The target was glycine cleavage system protein H from a bacterium: MLYSKTHEWFDKDANRIGITDHAQNALGDLTYIEILVEEGDEVSIGDEIAEIDSVKTSEVVYSPVSGIVASVNEDLEDSPQLINASAENEGWLVSFSSFDKNEDLMNSAAYETYRQEEH

The starting binder was a nanobody, numbered sequentially along its chain: QVQLQESGGGLVQPGGSLRLSCAASGSTISYYDMGWYRQAPGKQRELVAAITIGGSTKYADSVKGRFTISRDNAKNTVYLQMNSLKPEDTAVYYCTARLPFFSDYYWGQGTQVTVSS

In silico complex, binder last:
Amino acid sequence: MLYSKTHEWFDKDANRIGITDHAQNALGDLTYIEILVEEGDEVSIGDEIAEIDSVKTSEVVYSPVSGIVASVNEDLEDSPQLINASAENEGWLVSFSSFDKNEDLMNSAAYETYRQEEH
Amino acid sequence: QVQLQESGGGLVQPGGSLRLSCAASGSTISYYDMGWYRQAPGKQRELVAAITIGGSTKYADSVKGRFTISRDNAKNTVYLQMNSLKPEDTAVYYCTARLPFFSDYYWGQGTQVTVSS
């Protein structure tokens, strides 16, 4: 599992991305999510891939990798709280059929240090 | 920790222009949503302009069409171009940085803009 400074994760074995458990905790209870990409789309690192509304705020999720979208998590439209319950597993947002490695991603230990120093 | 330093403020006549700069250090701004707030004496601080990591912009109604926010990640700098300045634009202008998902803002020290005859 690799992590971005904007609090997205990338699972290179599953080819999936989402927001970190740390980010969903900060958001609070999710009320709505819109995935802004679909199968076949080409995305670049930093592109907007989702908009998330919670009871507290609205936020944009950015892609941690460049690649070609394979699928989006269809369960989230009806059940955005899957992200609250399982942000780094069942709460995945987008999967990729191919991707380019992002050298700026952090491992779990580096991300833990990073998120503590930002707070 | 990101640190922000504003510059470019001063005294200008109505109808004039100023360009504010916000130099960041300690971190790259490429991971932050950036913005400008202002506070006039005796008033609440208000958002003037914001620019996301992806480059989307937002403006207060009172400045739309006159002010432009931009970012230059390579120079680690954010700008506010202020045209057609009015006396009601007189305030201390603050640069801000925010990480997505969190309500905490990093603030600069502010730069005074005075629009007067």
């Amino acid at each position: 599992m690799l992590y971005s400074k904007t609090h997205e994760w990338f699972d290179k074995d599953a080819n999936r991305i989402g927001i970190t458990d740390h980010a969903q905790n900060a958001l609070g209870d999710l009320t709505y999510i819109e995935i802004l990409v679909e199968e076949g789309d080409e995305v670049s690192i930093g592109d907007e891939i989702a908009e998330i509304d919670s009871v507290k705020t609205s936020e944009v999720v950015y892609s941690p990798v460049s690649g070609i979208v394979a699928s989006v998590n269809e369960d989230l439209e009806d059940s955005p709280q899957l992200i609250n319950a399982s942000a780094e597993n069942e709460g995945w947002l987008v999967s990729f059929s191919s991707f380019d490695k992002n050298e700026d991603l952090m491992n779990s230990a580096a991300y833990e240090t990073y998120r503590q120093e930002e707070h | 920790q990101v640190q922000l330093q504003e510059s470019g403020g001063g005294l200008v006549q109505p109808g004039g222009s100023l360009r504010l700069s916000c130099a960041a250090s300690g971190s790259t701004i490429s991971y932050y949503d950036m913005g400008w707030y202002r506070q006039a004496p005796g008033k609440q601080r208000e958002l003037v302009a914001a620019i996301t990591i992806g480059g989307s912009t937002k403006y207060a109604d009172s400045v739309k069409g006159r002010f432009t926010i931009s970012r230059d990640n390579a120079k680690n700098t954010v700008y506010l171009q202020m045209n057609s300045l009015k006396p009601e634009d007189t305030a201390v202008y603050y640069c801000t940085a925010r990480l997505p998902f969190f309500s905490d803002y990093y603030w600069g020290q502010g730069t005074q803009v005075t629009v007067s005859s």

All structures and outcomes below were computed, and none was measured in the laboratory.

The mutant R98->N, in the binder's CDR3, was predicted to be affinity-lowering. Arginine had formed a salt bridge with E59 on a target strand, whereas with asparagine the complex could not be modelled reliably. The shorter side chain probably could not reach the carboxylate. The starting design remained the template, the best design so far and the basis for the next mutant.

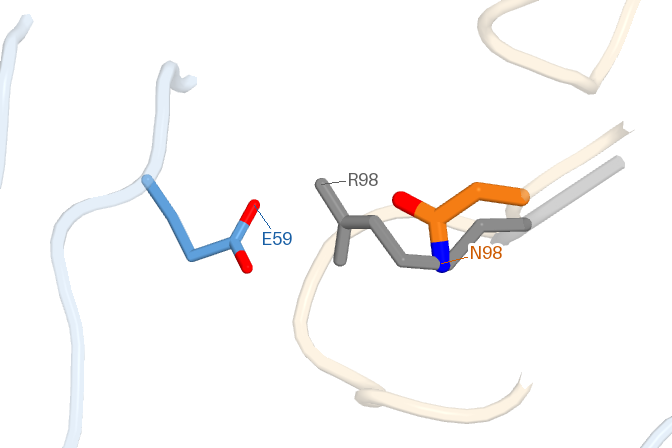
R98->N beside target E59, with the old side chain in gray, the new one in orange and target residues in blue. In every panel, a dashed line is a polar contact in that particular model; the text counts only contacts that most of the models share.

For Y31->V in CDR1, predicted binding was essentially unaffected. Valine rested against the target loop residues K5 and T6 just as tyrosine had, suggesting that this contact did not need an aromatic ring. The template was unchanged.

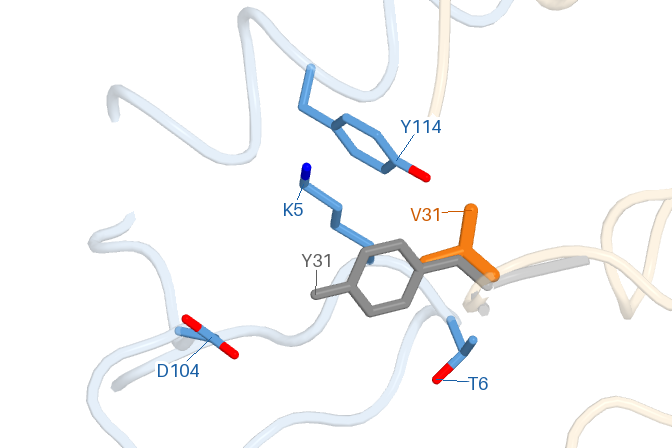
Y31->V with target K5, T6, D104 and Y114.

The computed verdict on P100->K in CDR3 was steady binding. Proline had lain against target T6, while lysine contacted V60 and Y62 and hydrogen-bonded to the V60 backbone. The new strand contacts may have offset the lost loop contact. The substitution was not kept.

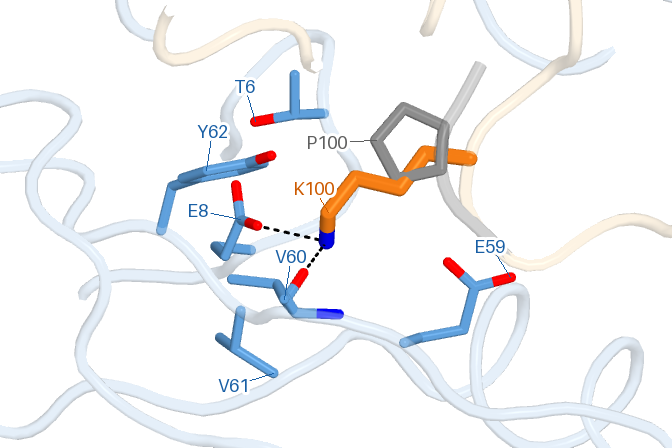
P100->K with target T6, E8, E59, V60, V61 and Y62.

The mutant R98->Y was predicted to preserve affinity. Tyrosine replaced the salt bridge by packing against target E59 and hydrogen-bonding to it. A positive charge therefore seemed dispensable, provided the side chain was long enough to engage the glutamate. The template retained arginine.

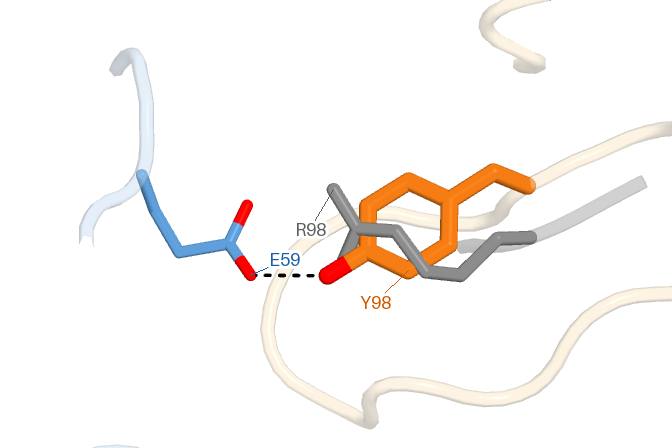
R98->Y with target E59.

With F101->W in CDR3, modelled binding suffered. Phenylalanine had nestled among target H7, I19, A23, L27, E59 and V61, with its backbone hydrogen-bonded to E59. Tryptophan gave no dependable binding pose, plausibly because its double ring was too large for this mostly hydrophobic pocket, and was rejected.

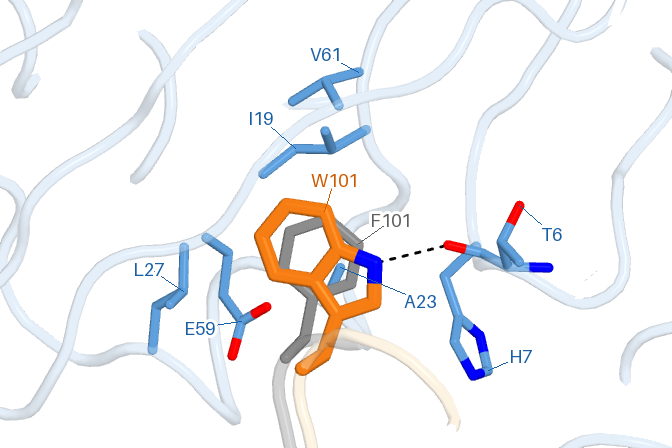
F101->W with target T6, H7, I19, A23, L27, E59 and V61.

For R98->T, the prediction was weaker binding. The arginine's salt bridge to target E59 was removed, and the binder's placement became uncertain. Like asparagine, threonine is polar but short, which supported the inference that reach mattered here. Arginine stayed.

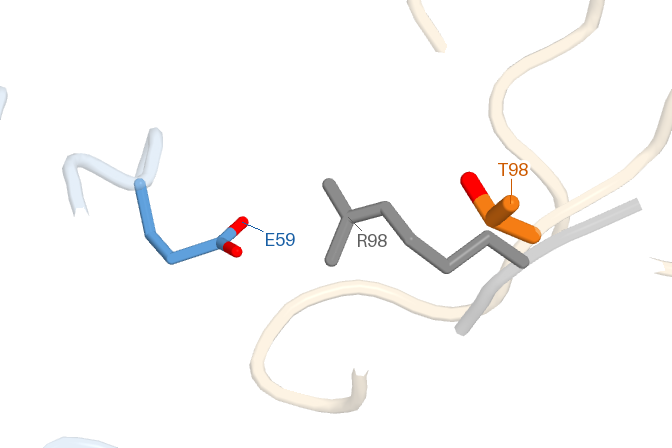
R98->T with target E59.

In CDR2, S56->N was computed to be affinity-preserving. Serine and asparagine each hydrogen-bonded to E48 in a target loop, so either small donor appeared adequate. The template kept serine.

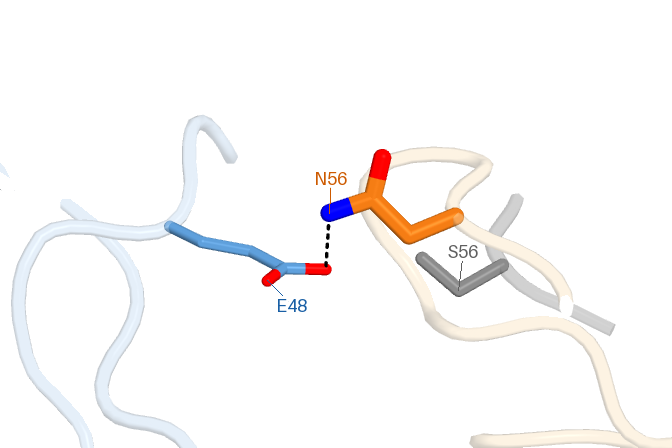
S56->N with target E48.

On substituting L99->N in CDR3, predicted binding improved greatly. Leucine had only leaned against target E118, whereas asparagine hydrogen-bonded to H7, Y114 and the backbone of K5. Binder T52 also gained contact with target Y62. An amide can both donate and accept hydrogen bonds, and it probably satisfied polar groups that leucine could not. This mutant became the template.

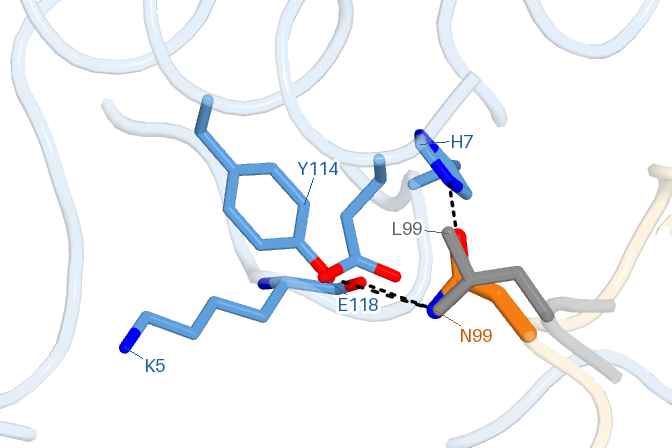
L99->N with target K5, H7, Y114 and E118.

The computed verdict on N99->K was poorer binding. Lysine kept the hydrogen bond to target Y114 and formed a salt bridge with E118, but gave up the bonds to K5 and H7. Binder Y32 and Y106 also lost their hydrogen bonds to E118, and the I53 backbone lost its bond to target Y62. One ion pair apparently could not replace this network, and asparagine was retained.

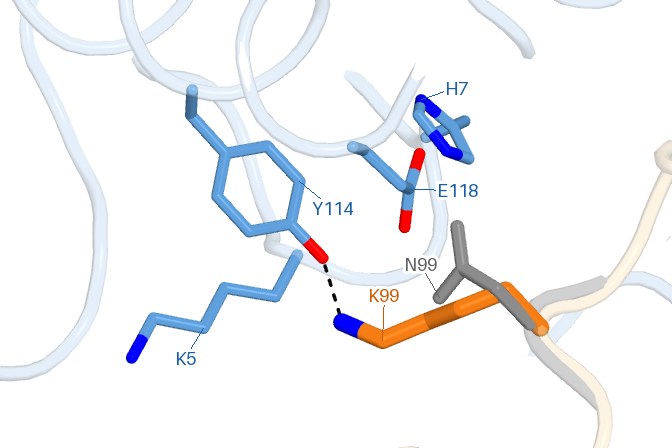
N99->K with target K5, H7, Y114 and E118.

The CDR2 mutant G54->Y was predicted to lower affinity sharply. Glycine had only grazed target G46, E48 and Y62, and tyrosine yielded no credible complex. There may have been no room for a ring, or the loop may have needed glycine's backbone freedom. The substitution was discarded.

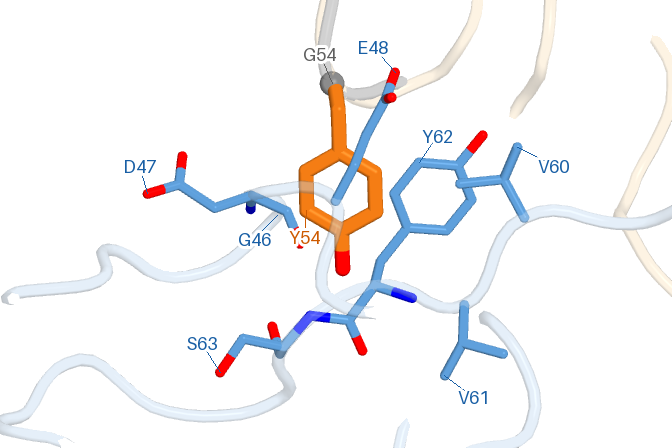
G54->Y laid onto the template's pose, with target G46, D47, E48, V60, V61, Y62 and S63.

With Y32->N in CDR1, expected binding declined. Tyrosine had hydrogen-bonded to target E118, but asparagine made no lasting contact with the target. Binder N99 bonded to E118 instead and let go of K5, H7 and Y114. The tyrosine, which was kept, may thus have helped to orient N99 by occupying the glutamate.

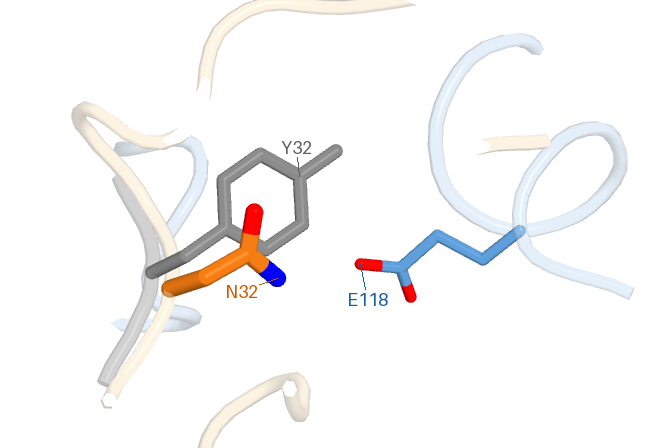
Y32->N with target E118.

For F102->L in CDR3, predicted binding held steady. Phenylalanine had touched target H7, A26 and H119, whereas leucine lay against E118, and the binder's D104 gained contact with H119. The exchange appeared roughly even, so the template was unchanged.

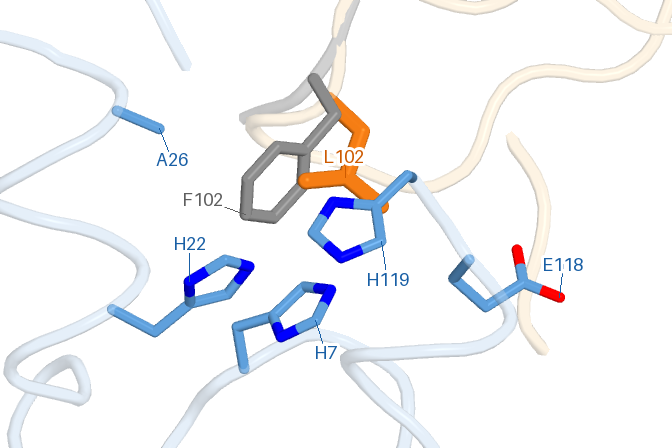
F102->L with target H7, H22, A26, E118 and H119.

The mutant Y31->N was modelled as affinity-preserving. In this template, tyrosine contacted target K5 and T6 and hydrogen-bonded to the target's D104, while asparagine retained only the K5 contact. Together with the valine result, this suggested that position 31 contributed little. Tyrosine remained.

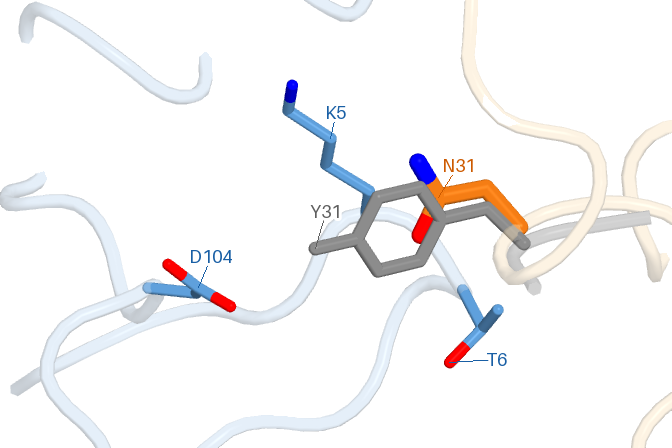
Y31->N with target K5, T6 and D104.

As for D33->F in CDR1, predicted binding suffered severely. Aspartate had hydrogen-bonded to target Y62 despite lying near the like charge of E59. Phenylalanine removed that charge, yet no trustworthy pose emerged. The lost hydrogen bond, the added bulk or both probably outweighed any relief from repulsion, and aspartate was kept.

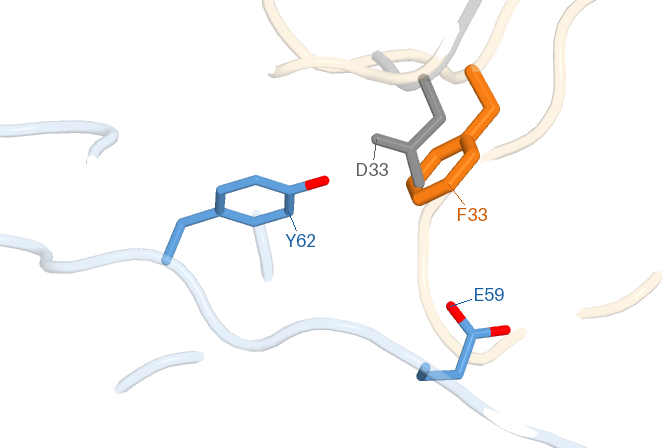
D33->F with target E59 and Y62.

The computed verdict on P100->Y was much weaker binding. Proline had sat against target T6 and Y62, and with tyrosine the binder could not be placed with confidence. Because flexible lysine had been tolerated in the starting design, a rigid, bulky ring seemed a likelier cause than the loss of proline alone. The mutant was dropped.

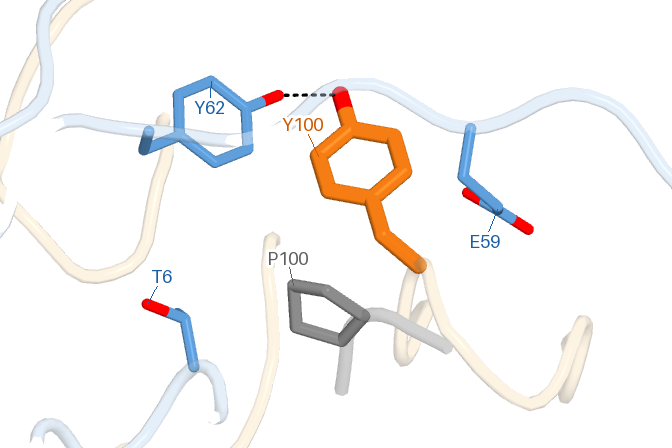
P100->Y with target T6, E59 and Y62.

In CDR2, T52->N was predicted to enhance affinity. Threonine had hydrogen-bonded to target E48 and packed against Y62. Asparagine kept both interactions and added a hydrogen bond to Y62, although the binder's I53 backbone lost its own bond to that residue. Bridging two target residues with one amide may have been the more favorable arrangement. This mutant became the template.

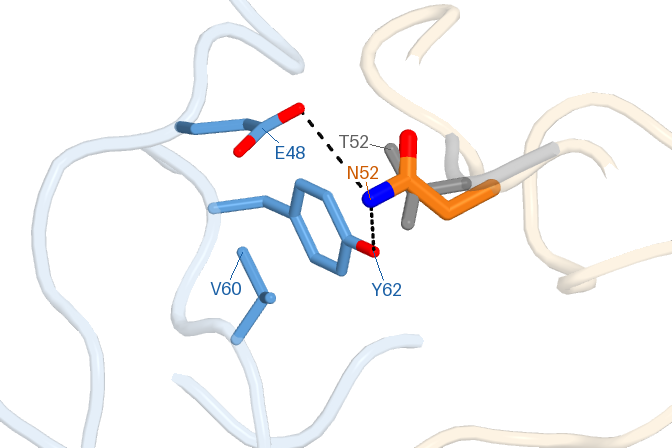
T52->N with target E48, V60 and Y62.

With P100->L, modelled binding fell steeply. Leucine kept proline's contact with target T6 and also touched Y62, but CDR1 lost its hydrogen bonds from Y31 to target D104, Y32 to E118 and D33 to Y62. Like tyrosine, branched leucine may have been too broad for the site, displacing the neighboring loop. Proline was retained.

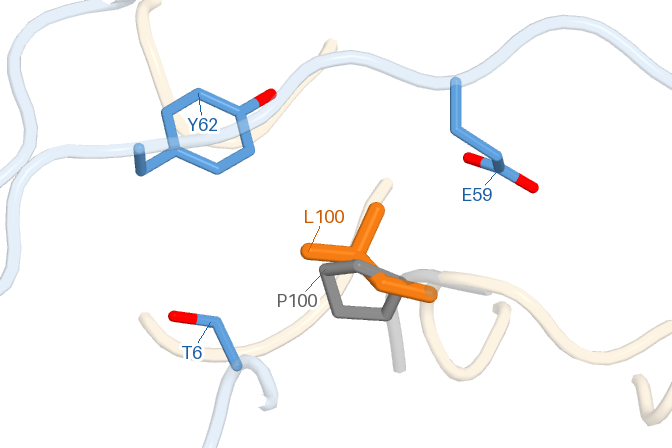
P100->L with target T6, E59 and Y62.

For F102->M, the prediction was stronger binding. Methionine preserved phenylalanine's contacts with target H7, H22 and H119 but not with A26. The binder's D104 also came to rest against H119 and formed a backbone-to-backbone hydrogen bond with it. The flexible side chain may have let the target's C-terminus settle against CDR3 while holding the histidine contacts that leucine had given up. This mutant became the template.

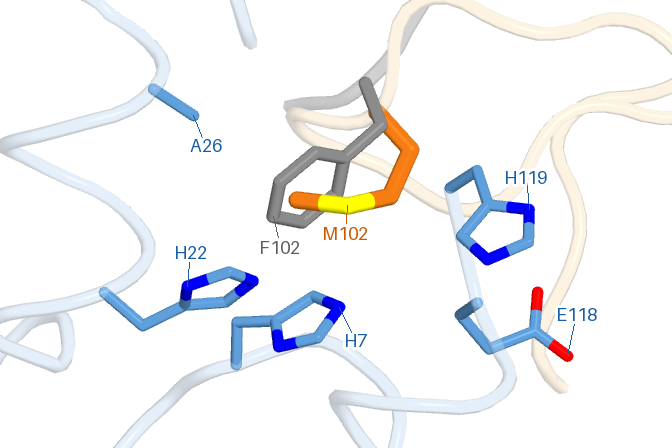
F102->M with target H7, H22, A26, E118 and H119.

The binder substitution D104->E in CDR3 was computed to be affinity-preserving. Glutamate still lay against target H119 but lacked the backbone hydrogen bond made by aspartate, suggesting that this bond alone did not account for the gain from methionine. The substitution was not adopted.

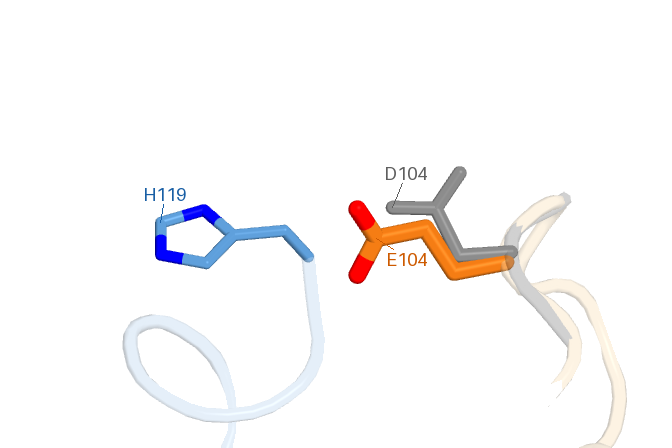
Binder D104->E with target H119.

The best design overall carried T52->N + L99->N + F102->M. It was predicted to bind far better than the starting nanobody, and its interface was modelled with confidence.

Its sequence was: QVQLQESGGGLVQPGGSLRLSCAASGSTISYYDMGWYRQAPGKQRELVAAINIGGSTKYADSVKGRFTISRDNAKNTVYLQMNSLKPEDTAVYYCTARNPFMSDYYWGQGTQVTVSS

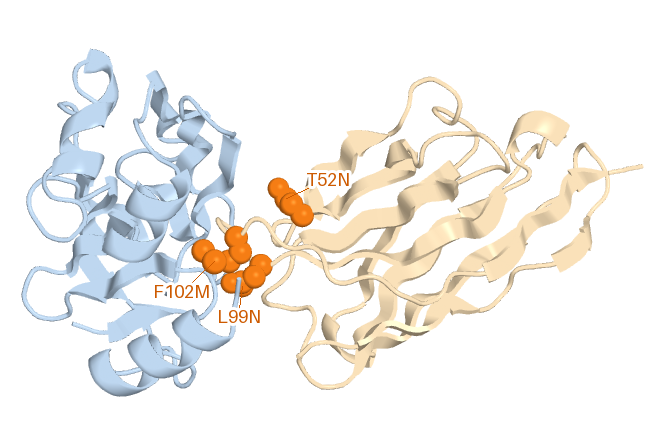
The final complex, with the target in pale blue, the binder in pale orange and side chains that differ from the start as orange spheres.

Taken together, the predictions favored a binder that held this target through a hydrophobic anchor in CDR3 surrounded by well-placed hydrogen bonds. Phenylalanine at binder position 101 suited the pocket formed by target H7, I19, A23 and L27, and flexible methionine at 102 suited the adjacent histidines. Position 99 favored a compact amide bonding to target K5, H7 and Y114, apparently supported by binder Y32 engaging E118. Position 98 called for a long side chain able to bond with target E59, either arginine or tyrosine. Around target E48 and Y62, small polar binder residues were favored: asparagine at 52, aspartate at 33, and serine or asparagine at 56.

Binder positions 31 and 104 tolerated the substitutions tested. The predictions argued against short side chains at 98 and 32, leucine or lysine at 99, and added bulk in the form of tryptophan at 101, phenylalanine at 33, tyrosine at 54, or tyrosine or leucine in place of proline at 100.